Researcher: The binder covers a mostly helical surface of a bacterial NYN domain-containing protein, where nonpolar side chains lie among charged ones.

The target sequence: MLKKKKQRIYAFIDSQNLNVSTQKFGWKMDWRKFRKFLKDKYGVTRAYLFIGYVPEMMEMYEFLHGLGYGVVLKPTLEMHRIPKDASIKLEGEDKKPVKGNVDADMVLWTMKEMPNYDKAVIVTGDGDFFTLIEYLKEQGRLHKLLTPNVHYSSLFKPFQKNIEQLGKYHRQLSYKSRKPTPK

The starting binder: MLEHALEIARVFKKFLERKYGDDNDDGGKIRVEVSVTKDSDDDDDEVYTITAVLYNEKDNSVVNEYIFILEKQ

How does it sit?

Modeller: The binder's first helix lies along the target's A104, V107, L108 and M111, with its third strand alongside. Every structure and binding effect here is inferred by computation, not observed.

Researcher: The first round makes F15R and E65W. The binder's helix residue F15 rests against the target's D103, A104, V107 and D128, while strand residue E65 forms a salt bridge with R81. What happens?

Modeller: The pair is expected to reduce affinity sharply, and no reliable binding mode emerges. Arginine may suit the nearby aspartates yet cover A104 and V107 poorly, and tryptophan cannot keep the salt bridge. Either could be responsible.

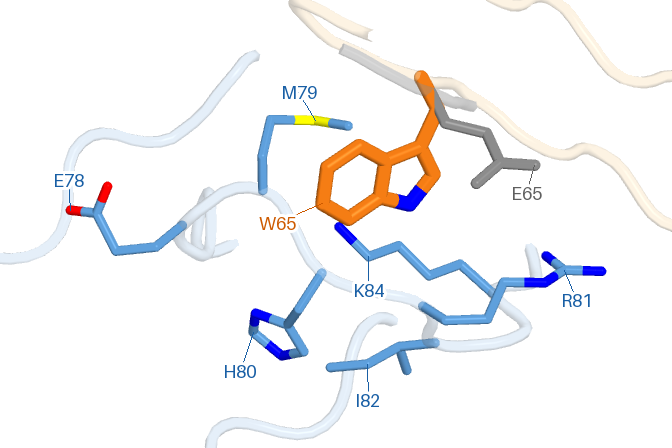
E65W overlaid on the earlier pose near target H80, R81 and I82, with the old side chain gray, the new one orange and target residues blue. Each close-up shows one of several predicted models, with close polar atoms joined by dashes; the discussion ignores those that don't recur across predictions.

Researcher: What about I8F with L70R? On the binder's helix, I8 contacts the target's M111 and K112; on its strand, L70 grazes K112.

Modeller: This is expected to be a much weaker binder, with no dependable placement. The ring may crowd M111, or arginine may repel K112.

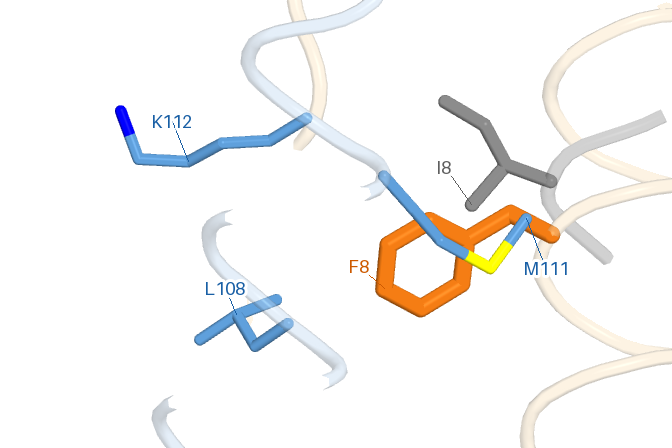
I8F beside target L108, M111 and K112.

Researcher: And I8W with L70F, replacing those same neighbors of K112?

Modeller: That is computed to be highly unfavorable. W8 keeps both contacts and hydrogen-bonds to M111's backbone, and F70 meets K112. However, the binder moves, and its H4 loses M111, K112 and P115. The added bulk probably displaces that end of the helix.

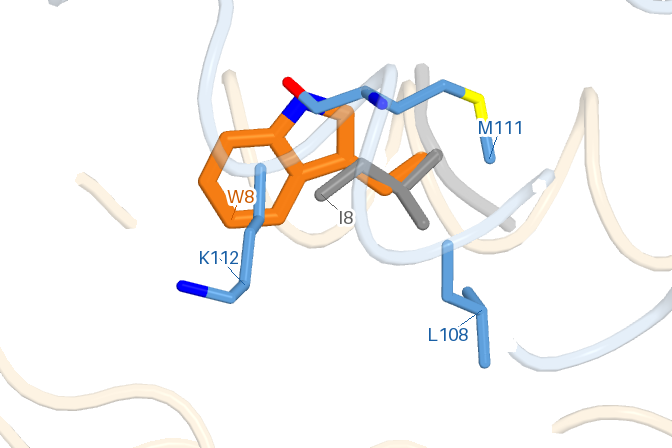
I8W with target L108, M111 and K112.

Researcher: Next come H4M and R18T, at opposite ends of the binder's helix. H4 hydrogen-bonds to the target's M111 backbone and touches K112 and P115; R18 lies against F130.

Modeller: Together they are predicted to impair binding severely, leaving the complex uncertain. Methionine cannot make histidine's hydrogen bond, and threonine may be too short to reach F130.

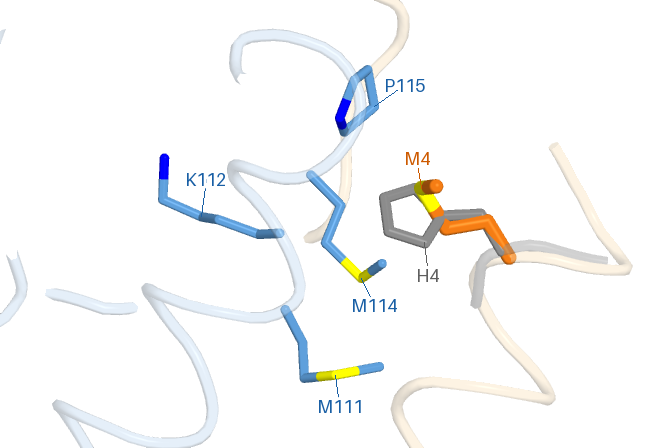
H4M superimposed on the earlier pose, near target M111, K112 and P115.

Researcher: How do E7V and K19D fare? In the binder's helix, E7 touches and hydrogen-bonds to the target's Y135, and K19 forms salt bridges with D103 and D128.

Modeller: They are expected to hurt badly, and the binder finds no trustworthy position. Valine gives up the hydrogen bond, while aspartate would face two like charges. Both are plausible causes.

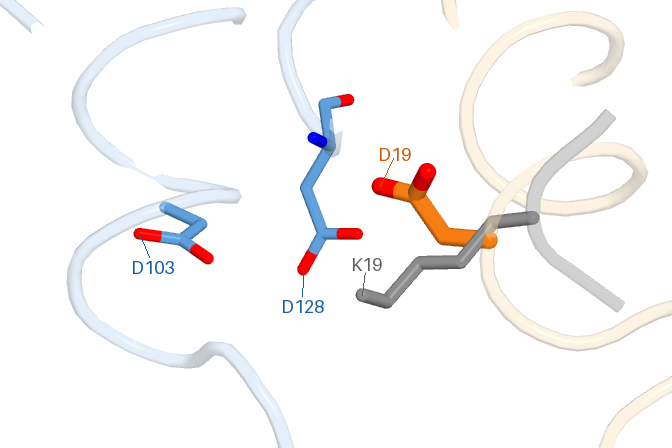
K19D with target D103 and D128.

Researcher: On the binder's strand, consider Y66I and F68L. Y66 contacts the target's N101 and A104, and F68 contacts L108 and K112.

Modeller: These are expected to enhance affinity, so both carry forward in the best design so far. I66 only brushes A104 and L108, while L68 keeps its predecessor's partners. The binder resettles, its L70 gaining K112 and its K14 leaving T131. Smaller side chains may let the strand sit better, though neither edit can take the credit alone.

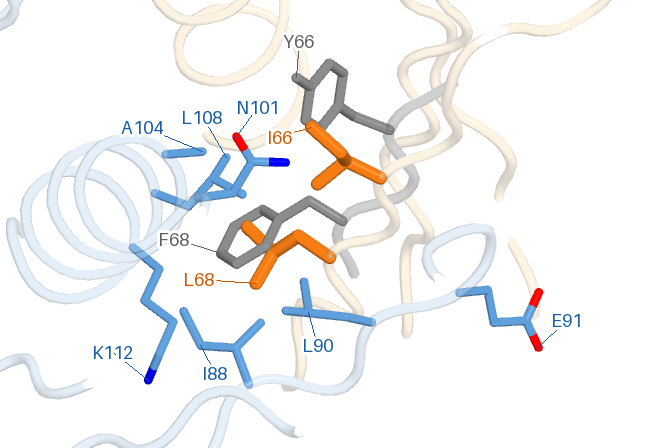
Y66I and F68L near target N101, A104, L108 and K112.

Researcher: From that design, what does F12D do? F12, midway along the binder's helix, sits against the target's A104 and L108.

Modeller: It is computed to be strongly unfavorable, with no convincing complex. Burying a carboxylate against nonpolar side chains is probably costly.

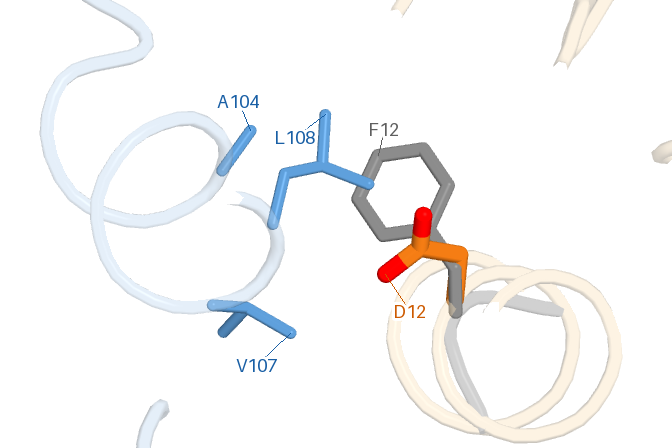
F12D laid onto the earlier pose, by target A104, V107 and L108.

Researcher: Now R10Y and V63A. The binder's helix residue R10 skims the target's Y135, and strand residue V63 has no lasting partner.

Modeller: Predicted binding stays about the same, so neither is kept. Neither new residue holds a target contact. As the binder adjusts, its N64 picks up V98 and its L70 lets go of K112. Both edited positions seem peripheral.

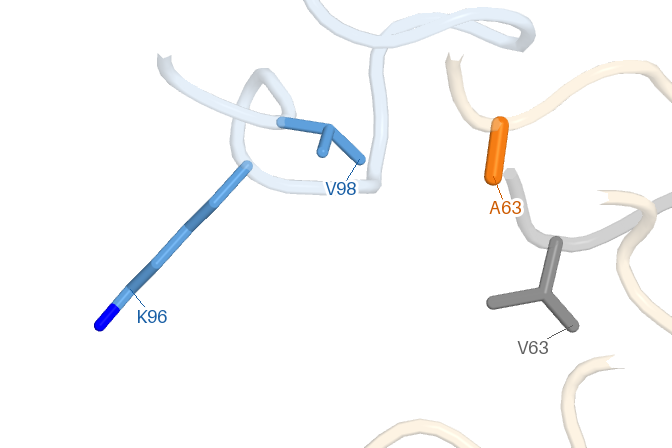
V63A near target K96 and V98.

Researcher: What of I67A? This strand residue of the binder has no persistent target contact.

Modeller: The edit is computed to be neutral and is not retained. With some repositioning, alanine lightly touches the target's T76 and L77, apparently too little to matter.

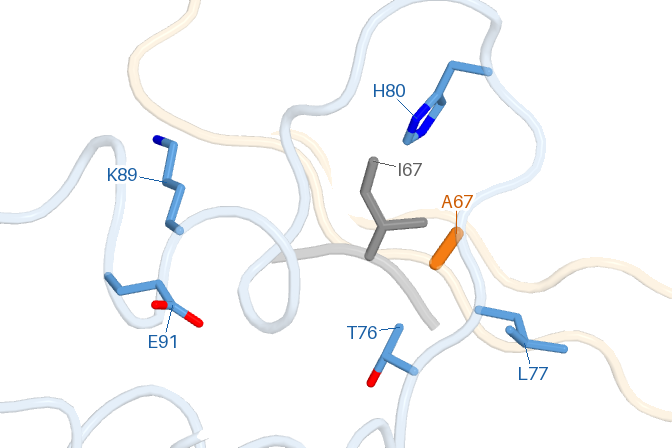
I67A with target residues including T76 and L77.

Researcher: And F12A, at the binder position facing the target's A104 and L108?

Modeller: Alanine is expected to reduce affinity. It just reaches L108, and the binder shifts, with its K14 regaining T131 and its I8 losing K112. A methyl group probably leaves much of the ring's space empty.

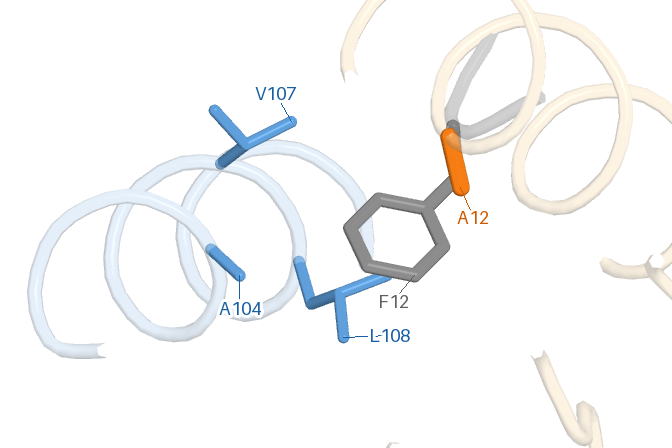
F12A opposite target A104, V107 and L108.

Researcher: Suppose the ring against A104 and L108 is replaced through F12R.

Modeller: That gives what is expected to be a far weaker binder, without a credible bound arrangement. Arginine has bulk, but its charge probably suits this nonpolar patch poorly.

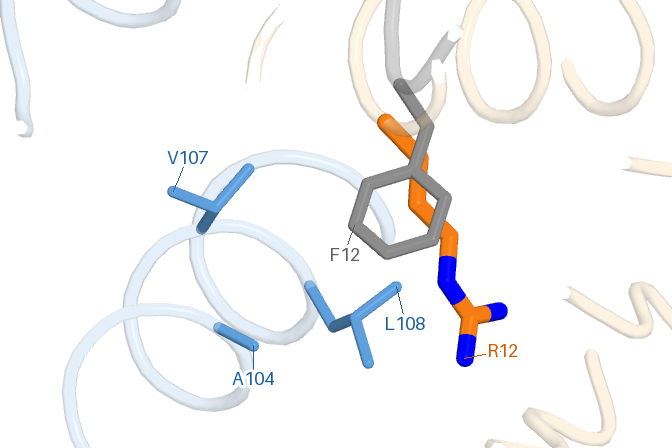
F12R with target A104, V107 and L108.

Researcher: And F12G, at that same contact?

Modeller: Glycine is predicted to impair binding greatly. It hardly meets L108, the binder moves, and its L70 loses K112. Beyond leaving a gap, glycine may destabilize the helix, which could explain why it fares worse than alanine.

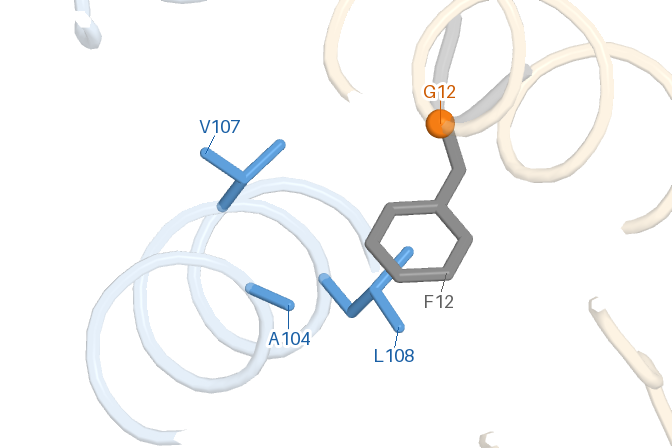
F12G alongside target A104, V107 and L108.

Researcher: Back on the binder's strand, what does I67V do, where isoleucine has no regular target partner?

Modeller: Expected affinity is essentially unchanged, and isoleucine stays. Valine grazes the target's M79, and a shift returns the binder's K14 to T131. As with alanine, the position seems tolerant.

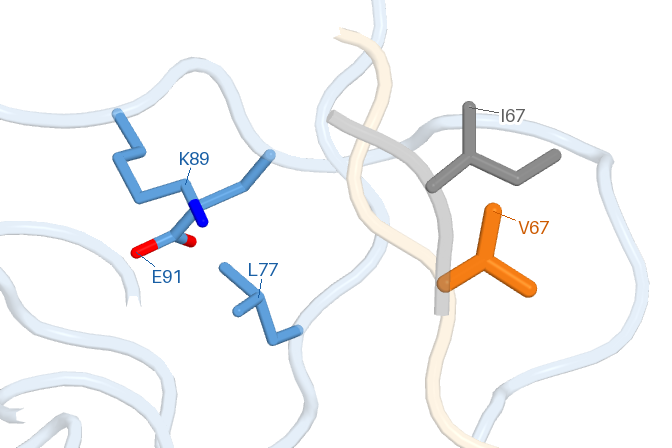
I67V near target L77, K89 and E91.

Researcher: Take E7Y with R18M. In the binder's helix, E7 hydrogen-bonds to the target's Y135, and R18 leans on F130.

Modeller: This combination is expected to hurt considerably. The binder moves; Y7 touches Y135 without the hydrogen bond, and M18 reaches F130, T131 and L155. Losing that bond or arginine's contact with the ring may outweigh the extra nonpolar contact, but the contacts don't settle it.

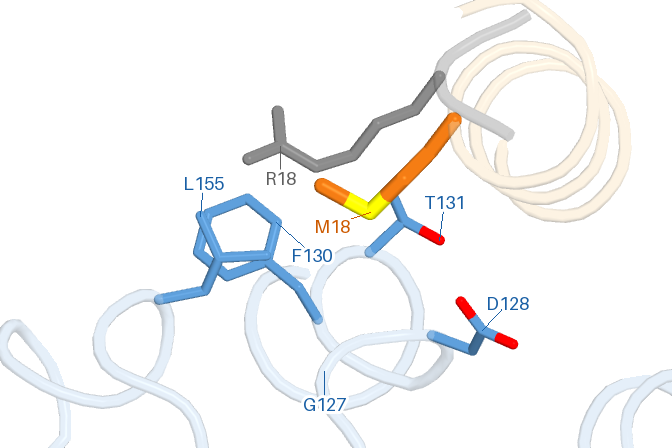
R18M among target F130, T131 and L155.

Researcher: What about I66F? The binder's strand residue I66 makes only glancing contact with the target's A104 and L108.

Modeller: It is predicted to improve binding, and joins L68 in the best design so far. F66 lies against N101 and A104, as the original tyrosine does, and probably covers them more fully than isoleucine. This suggests that the earlier gain owes more to F68L than to removing the ring at 66.

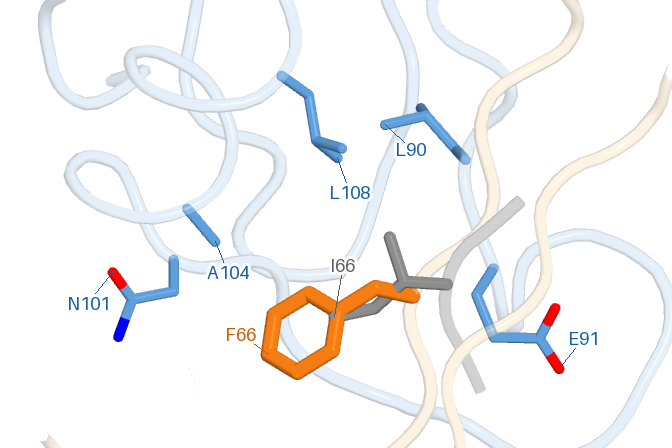
I66F beside target N101, A104 and L108.

Researcher: And E65Q? In the current design, the binder's E65 no longer has a stable target contact.

Modeller: It is computed to make no real difference and is not adopted. The binder shifts, but glutamine finds no partner either, so the charge seems dispensable here.

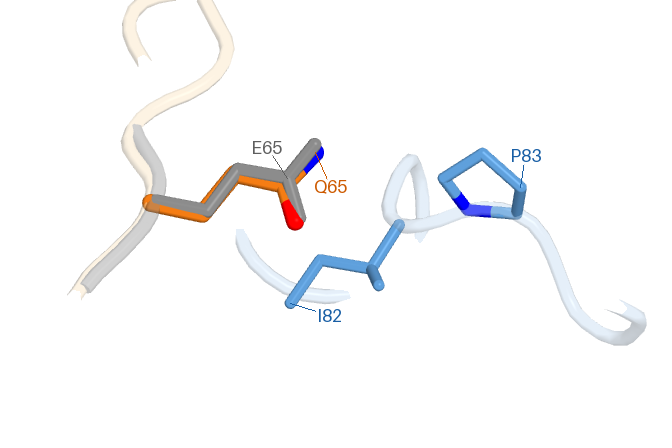
E65Q near target I82 and P83, with the old binder laid onto the new pose.

Researcher: Which design is best overall?

Modeller: The one differing from the start by Y66F and F68L. It is expected to be a much stronger binder, and its interface is predicted with confidence.

Its sequence: MLEHALEIARVFKKFLERKYGDDNDDGGKIRVEVSVTKDSDDDDDEVYTITAVLYNEKDNSVVNEFILILEKQ

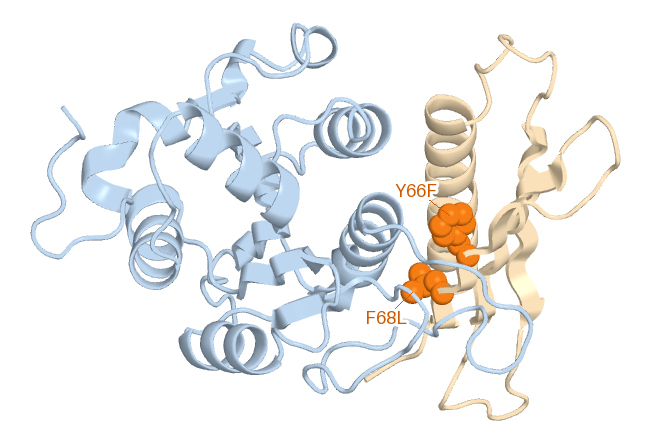
The final complex, with the target pale blue, the binder pale orange and side chains differing from the start as orange spheres.

Researcher: What does this target want from a binder?

Modeller: The predictions favor a nonpolar helix face, with the binder's I8, V11, F12 and F15 covering the target's A104, V107, L108 and M111. The clearest case is position 12, where phenylalanine is preferred to every small or charged replacement tried. On the strand, they favor an aromatic ring at 66 against N101 and A104, and leucine at 68 against L108 and K112, with L70 also meeting K112.

Around that core, the favored design keeps the binder's H4, E7 and Y20 hydrogen-bonded to the target's M111 and K112 backbone, Y135 and N101, respectively. Its R18 lies against F130, and its K19 pairs with D103 and D128. Binder positions 10, 63, 65 and 67 appear tolerant of the edits tried on the improved designs.

The predictions argue against charge or a cavity at 12. More tentatively, since these edits come in pairs, they discourage large rings at 8, arginine at 15 or 70, an acid at 19, and giving up the polar side chains at 4, 7 and 18.